# Designing a minibinder against phosphodiesterase subunit delta

The target is retinal rod rhodopsin-sensitive cGMP 3',5'-cyclic phosphodiesterase subunit delta, with the sequence: KKKHCLRGLDLNWMNLRDAETGKILWQGTEDLSVPGVEHEARVPKKILKCKAVSRELNFSSAEQMEKFRLEQKVYFKGQCLEEWFFEFGFVIPNSTNTWQSLIEAAPESQMMPASVLTGNVIIETKFFDDDLLVSTSRVRLFYV

The starting design is a minibinder of 76 residues: EEEEKRYLIVFYRPDEEEGTYYFKAYVIEIKNGKARIIQIIESKTNVKDAIELFEKNGYELEEEEEDENLIIFKIV

A model of the two together, with the target as the first chain:
């Protein structure tokens, strides 16, 4: 069996909320961990004004993971603007998990308008178990 | 320096169709006087086995309360 297949990682759904109000800004059920395709997400423009965004990620894993974590790079027209690190940690085999992460805006991230960013932002996510790369995915953002 | 406390709250019930238990656990983080749920964990595994797995992952658990189908641990 291939390592990726043996882990049985599925991303079931994801929410993005304004961390201050709790209001859902975006919801998706597409498995954004699937490699080899450029996923698309249409997010409301007002997300750019949030001081912090709460991300709720639901995933299932058939296999135990010792240190599940993400490395995310934010690209604008191919230039890496930011890099983020999130750690879930230990994953029980045959489990479904909801992972809440707080994404705080840097002050400088508020300088580009939606009209400049839309269609030009790629989020590259590398899914790891410790040092083992499980999957790499890319999502193109549209601000609507 | 910020004080951070974490709790593991475990609810469980039998899953008669599969002859095991279904459990749902919450990892609660208290930081700067604010509490939030940082993880929700669901599995169809024996709750005792699940607790052992948390301990293998370096969770040092102190049981604070146990009631019917509910266990609350402080994560040390």
């Amino acid at each position: 069996k291939k390592k990726h297949c043996l882990r049985g990682l599925d991303l079931n759904w994801m929410n993005l909320r304004d961390a201050e109000t709790g209001k859902i800004l975006w919801q998706g059920t597409e498995d954004l961990s699937v490699p080899g395709v450029e996923h698309e997400a249409r997010v409301p423009k007002k997300i750019l004004k949030c001081k912090a965004v709460s991300r709720e990620l639901n995933f299932s894993s058939a296999e135990q993971m010792e240190k599940f974590r993400l490395e995310q790079k934010v690209y604008f027209k191919g230039q890496c603007l930011e890099e983020w690190f999130f750690e879930f940690g230990f994953v029980i085999p045959n489990s479904t998990n909801t992972w809440q992460s707080l994404i705080e805006a840097a002050p400088e991230s508020q300088m580009m308008p939606a009209s400049v960013l839309t269609g030009n932002v790629i989020i590259e996510t590398k899914f790891f178990d410790d040092d083992l790369l499980v999957s790499t995915s890319r999502v193109r953002l549209f601000y609507v | 320096e910020e004080e951070e406390k974490r709790y593991l709250i475990v609810f469980y019930r039998p899953d008669e169709e599969e002859g095991t238990y279904y459990f749902k656990a919450y990892v609660i983080e208290i930081k700067n006087g604010k509490a939030r749920i940082i993880q929700i964990i669901e599995s169809k595994t024996n709750v005792k086995d699940a607790i052992e797995l948390f301990e293998k992952n370096g969770y040092e658990l102190e049981e604070e309360e146990e009631d019917e189908n509910l266990i609350i641990f402080k994560i040390v």

The site on the target consists of strand residues, including Phe88 and the stretch from Asn94 to Gln100, together with nearby loop residues such as Gln64, Phe90, Ile92 and Pro93. Strand 3 of the binder pairs with the target backbone to backbone, its Ile38, Ile40 and Glu42 hydrogen bonding to Gln100, Thr98 and Thr96 respectively. Along the same binder strand, Arg36 hydrogen bonds to the target's Gln100, while Gln39 and Ser43 bond to the target backbone at Phe88 and Asn94. From binder helix 1, Leu53 and Asn57 rest on the target's Phe90, and Phe54 on its Ile92.

Every structure and effect described here comes from computation, and none has been confirmed by experiment. Each step makes one or more substitutions in the parent sequence, meaning the best design up to that point, and is compared with it.

## Strand 3 and its partner strand

Step 1, Arg36Leu/Ser43Thr, is predicted to be worse than the parent sequence. Leucine cannot make the hydrogen bond that the binder's Arg36 offers to the target's Gln100, and it finds no stable contact in its place. Thr43 keeps serine's bond to the target backbone at Asn94 and adds packing against Ile92 and Ser95. The lost arginine bond is a plausible cause, but the substitutions come together and cannot be judged separately. Neither is kept.

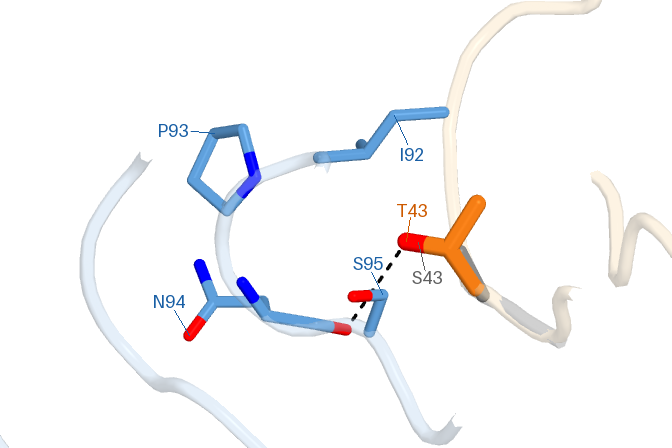
Ser43Thr beside the target's Ile92, Pro93, Asn94 and Ser95, with the old side chain in gray, the new one in orange and target residues in blue. Here and below, any dashes link polar atoms that lie close in one sampled model; only those that persist from model to model count as bonds in the text.

In step 2, the Ile40Tyr variant is expected to perform better against the target than the parent sequence. The binder's backbone bond to the target's Thr98 survives, as it needs no particular side chain, but tyrosine gives up isoleucine's packing on that residue. Elsewhere, the binder's Phe23 comes to lie against the target's Ile92. The benefit may therefore be indirect, since the contacts at position 40 do not explain it. Tyr40 is carried forward.

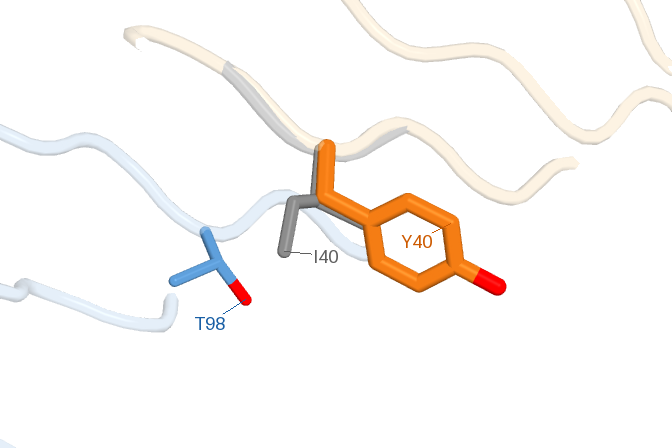
Ile40Tyr shown with the target's Thr98.

## Helix 1 and strand 3 along the site

With Leu53Gln in step 3, predicted binding deteriorates sharply. Both side chains reach from binder helix 1 to the target's Phe90, so the contact remains while its chemistry changes. Leucine covers the aromatic ring with hydrocarbon, whereas glutamine brings an amide that is costly to remove from water without a hydrogen-bonding partner. This spot probably needs a nonpolar side chain, and Leu53 stays.

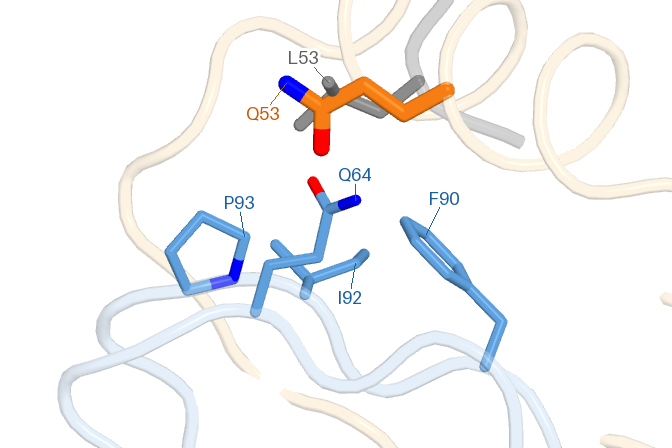
Leu53Gln shown with the target's Gln64, Phe90, Ile92 and Pro93.

Once Arg36Thr is in the sequence, in step 4, affinity is expected to be far lower. In the parent sequence, the binder's Arg36 both hydrogen bonds to the target's Gln100 and lies against it. The variant has no reliably predicted arrangement on the target, so its contacts cannot be read. Threonine is polar but much shorter, which suggests, in line with step 1, that arginine's reach and hydrogen bonding matter together. Arg36 is retained.

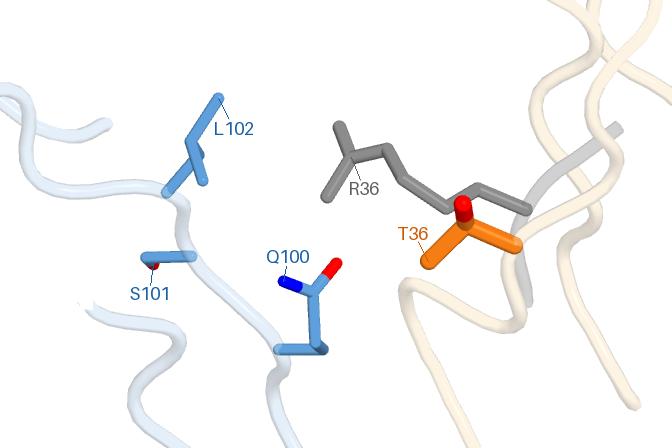
Arg36Thr shown with the target's Gln100, Ser101 and Leu102.

For step 5, the modelling suggests that Phe54Tyr enhances recognition of the target. Before and after, this binder helix residue packs against the target's Phe90 and Ile92. Tyrosine preserves the ring that suits these hydrophobic partners and adds a hydroxyl. No new hydrogen bond to the target appears, so the contacts leave the gain unexplained. Tyr54 joins the parent sequence.

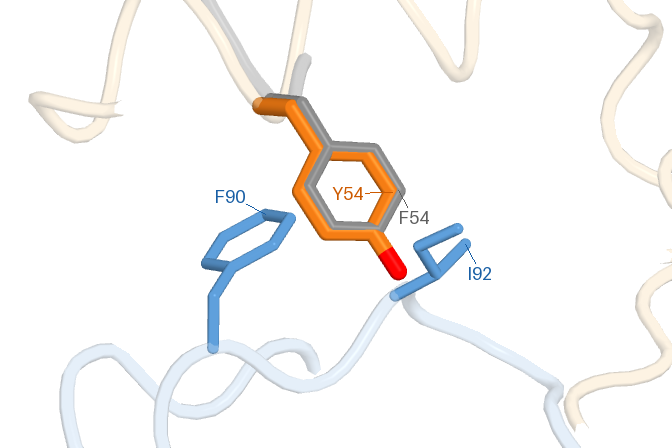
Phe54Tyr shown with the target's Phe90 and Ile92.

Step 6, Ser43Val, comes out worse than the parent sequence in the prediction. At this stage the binder's Ser43 hydrogen bonds to the target backbone at Pro93 and Asn94 and packs against Ser95. Valine has no hydroxyl and only grazes the target's Ser95, Thr96 and Asn97. In this background it seems to surrender the polar contacts without gaining snug packing in return, and the substitution is dropped.

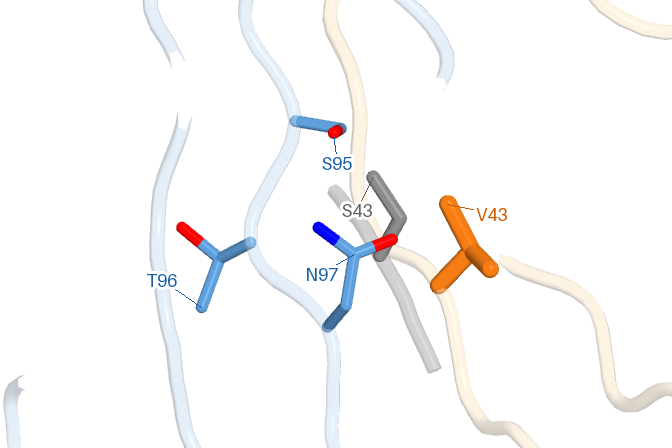
Ser43Val near the target's Ser95, Thr96 and Asn97, with the old binder superimposed on the new pose.

The Tyr40Phe/Ser43Leu variant of step 7 is predicted to perform far worse against the target than the parent sequence. The binder cannot be placed with confidence, so even the backbone bond from position 40 to the target's Thr98 is in doubt. Both substitutions remove a hydroxyl, and leucine also puts a larger side chain where serine bonds to the target's Pro93 and Asn94. Crowding there is possible, but either change could be responsible, and both are discarded.

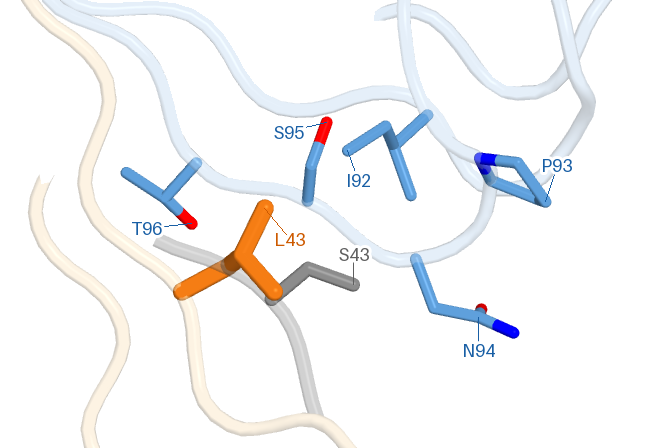
Ser43Leu shown with the target's Ile92, Pro93, Asn94, Ser95 and Thr96.

## Strand 3 and the loop that follows it

With Tyr40Ile/Ser43Val/Thr45Met in step 8, modelled binding improves over the parent sequence. The binder's restored Ile40 packs on the target's Thr98 again and keeps the backbone bond. Val43 loses serine's hydrogen bonds but this time settles against the target's Ile92 and Ser95, while Met45 takes over from threonine on Ile92. The binder's Asn57 also gains a hydrogen bond to the target's Gln64.

Valine and methionine plausibly give Ile92 a more hydrophobic surround, although no single substitution can take the credit. Comparison with steps 2 and 6 shows that a residue's value can depend on the rest of the sequence. All three substitutions are carried forward.

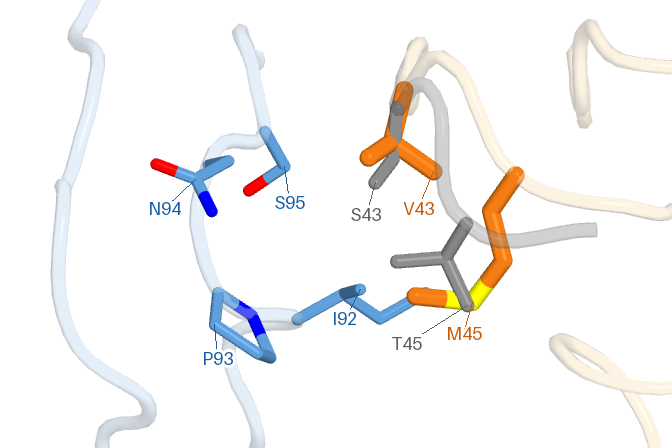
Ser43Val and Thr45Met shown with the target's Ile92, Pro93, Asn94 and Ser95.

## The binder's sheet and the surfaces around it

With Pro14Trp/Ile37Val in place, in step 9, predicted affinity is higher. Position 14, in binder strand 1, makes no lasting target contact as either residue, and position 37 only brushes the target's Gln100 before and after. The binder even loses the contacts of Phe23 with Ile92 and of Asn57 with Gln64, so the interface does not account for the result. An effect on the binder's own fold is conceivable, since proline restricts the backbone and lacks an amide hydrogen. Both substitutions are kept.

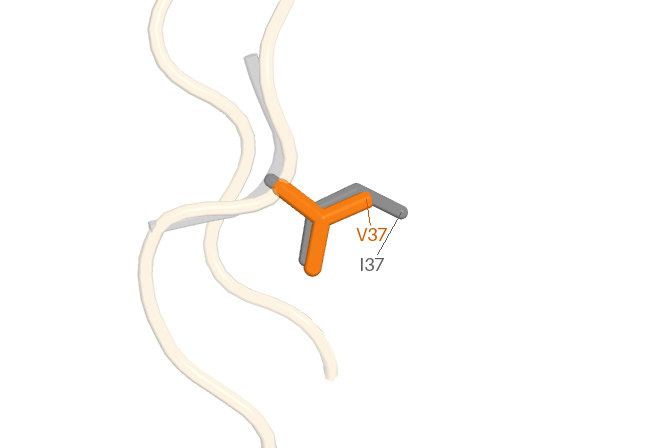
Ile37Val, with no target residue close enough to be drawn.

In step 10, the calculation suggests that Lys5Glu/Ile41Thr/Glu60Asn leaves recognition of the target about the same. The binder's Ile41 lightly touches the target's Phe88, Ile92 and Ser95 through Asn97, whereas Thr41 hydrogen bonds to Asn97 and packs against it. Binder positions 5 and 60 have no steady target contact, and Tyr59 loses its packing on the target's Phe90. Gains and losses may cancel, and the parent sequence stands.

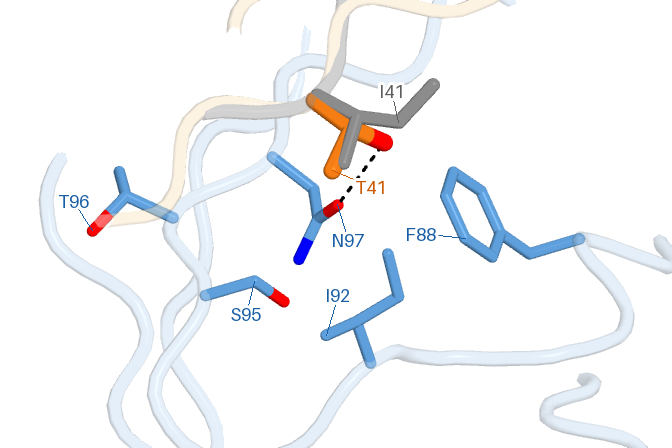
Ile41Thr shown with the target's Phe88, Ile92, Ser95, Thr96 and Asn97.

Step 11, Ile41Thr/Tyr59Phe/Ile72Val, is computed to be roughly equivalent to the parent sequence. The binder's Thr41 again bonds to and packs on the target's Asn97. Phe59 only skims the target's Phe90, against which tyrosine packs, and position 72 in binder strand 5 has no stable target contact in either form. As in step 10, a new bond accompanies a diminished contact with Phe90, and nothing is adopted.

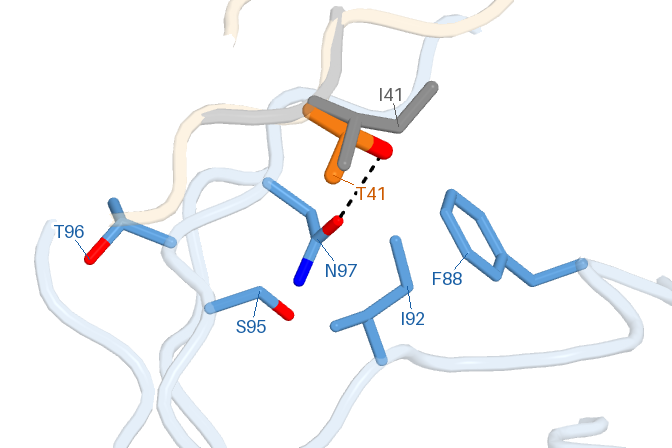
Ile41Thr among the target's Phe88, Ile92, Ser95, Thr96 and Asn97.

## Helix 1 facing the target's loop

In step 12, the Tyr54Glu variant is expected to perform far worse against the target than the parent sequence. The binder's Tyr54 lies on the target's Phe90 and Ile92, but glutamate holds no steady contact. Neighboring binder residues are affected too: Met45 leaves Ile92, Asn57 leaves Phe90, and Leu53 shifts from Phe90 to Ile92. A charged carboxylate is a poor match for this hydrophobic patch, and the ring of phenylalanine or tyrosine probably helps organize the whole cluster. Tyr54 stays.

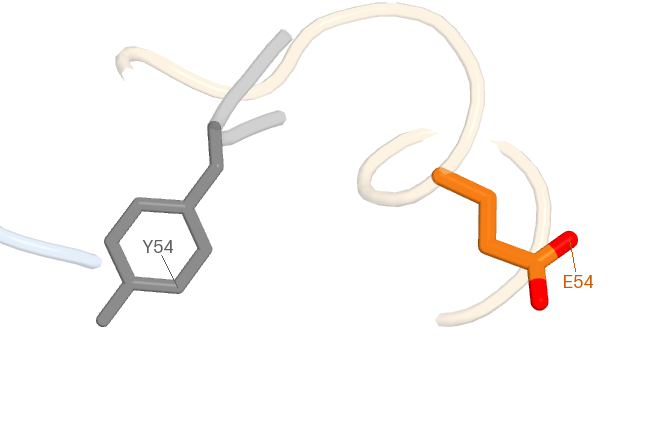
Tyr54Glu, with the old binder superimposed on the new pose and no target residue close enough to be drawn.

## Across the binder's strands and helix

With Glu64Leu in step 13, predicted binding holds about steady. Neither side chain at this position in binder strand 4 stays in contact with the target, which probably explains why exchanging a charge for hydrocarbon matters so little. The parent sequence is unchanged.

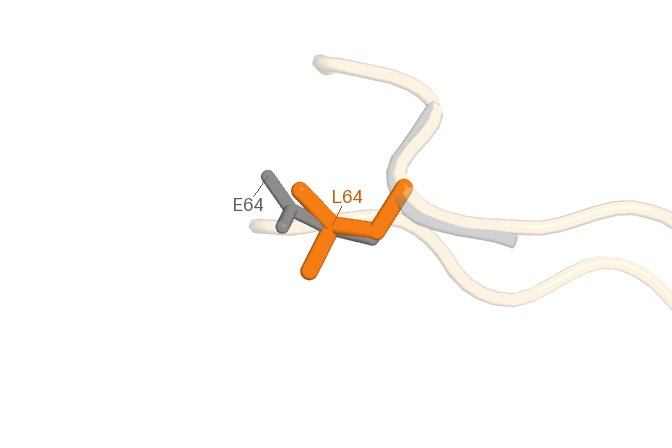
Glu64Leu, with no target residue within drawing range.

After Ile41Val in step 14, affinity is expected to be essentially unchanged. The binder's valine makes the same glancing contacts as isoleucine with the target's Phe88, Ile92 and Ser95 through Asn97. Both residues are β-branched and suit a strand, and isoleucine's extra carbon appears to add little. Ile41 remains.

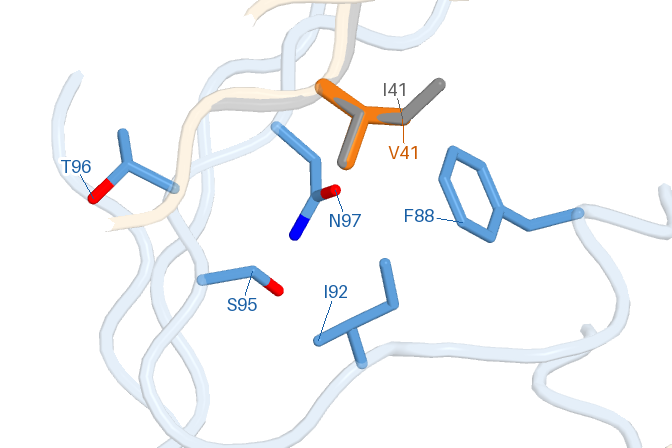
Ile41Val shown with the target's Phe88, Ile92, Ser95, Thr96 and Asn97.

The modelling in step 15 suggests that Asp67Gly has little effect on recognition of the target. Glycine removes a charge and allows more backbone freedom in binder strand 4, but neither residue engages the target persistently. The substitution is not carried forward.

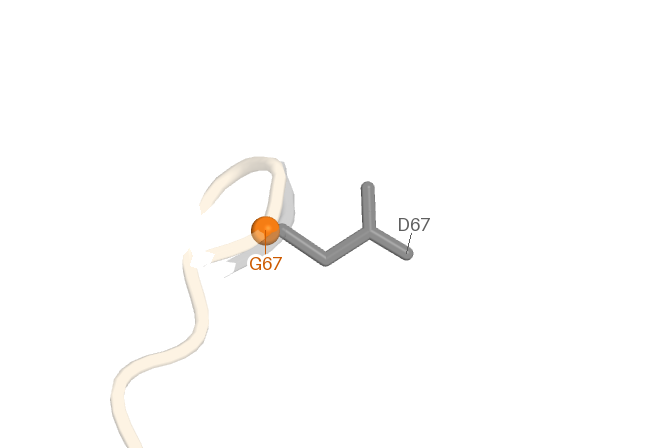
Asp67Gly, with no target residue near enough to appear.

Step 16, Ile41Thr/Ile72Val, is predicted to be about as good as the parent sequence. The binder's Thr41 once more trades light contacts for packing and a hydrogen bond with the target's Asn97, and Val72, like Ile72, has no steady target contact. Here Tyr59 is left alone and there is still no gain, so the new bond may merely replace bonds to water. Neither substitution is kept.

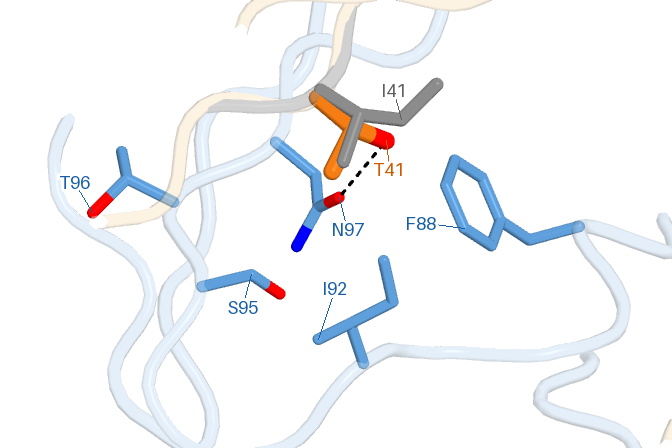
Ile41Thr beside the target's Phe88, Ile92, Ser95, Thr96 and Asn97.

In step 17, the Tyr7Phe/Glu55Arg/Glu62Val variant is expected to perform on par with the parent sequence. These binder positions lie in strand 1, helix 1 and strand 4, and none holds a target contact before or after. That likely explains why even a charge reversal next to Tyr54 is tolerated. The parent sequence is retained.

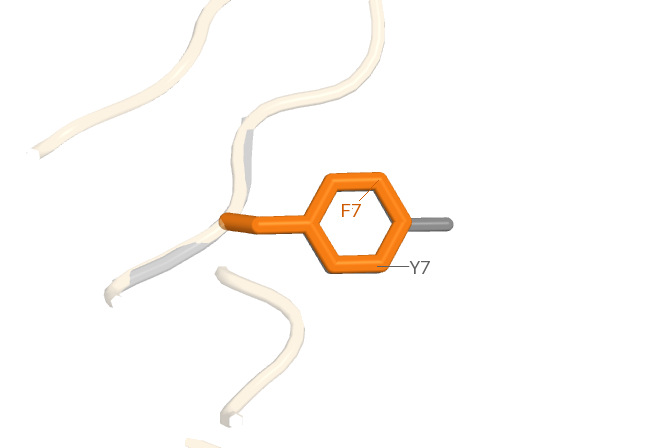
Tyr7Phe, with no target residue close enough to be shown.

## What the target wants from a binder

The best design overall is the one made in step 9: EEEEKRYLIVFYRWDEEEGTYYFKAYVIEIKNGKARVIQIIEVKMNVKDAIELYEKNGYELEEEEEDENLIIFKIV

It differs from the start by Pro14Trp/Ile37Val/Ser43Val/Thr45Met/Phe54Tyr, with position 40 back at isoleucine. It is predicted to bind far better than the starting design, and its interface is modelled with confidence.

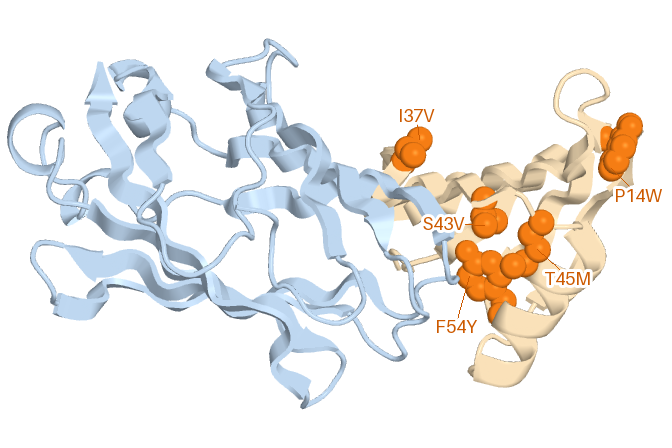
The whole final complex, with the target in pale blue, the binder in pale orange and the side chains that differ from the start as orange spheres.

The predictions favor a binder strand that pairs with the target's Gln100, Thr98 and Thr96 through the backbone of positions 38, 40 and 42. They favor a long hydrogen-bonding side chain at binder position 36, where arginine reaches Gln100. Gln39, never varied, bonds to and packs on the target's Phe88 in the final design.

Over the target's Phe90 and Ile92, they favor a largely hydrophobic cover: nonpolar Leu53 and an aromatic residue at 54, preferably tyrosine, with Asn57 and Tyr59 alongside. Val43 and Met45 complete the packing on Ile92, but are favored only as a set with Ile40. Trp14 and Val37 are likewise favored as a pair, for reasons the contacts do not reveal. Binder position 41 accepts isoleucine, valine or threonine.

The predictions argue against shortening Arg36, putting a polar amide at 53 or a negative charge at 54, removing the Ser43 hydroxyl without compensating packing, and combining Phe40 with Leu43.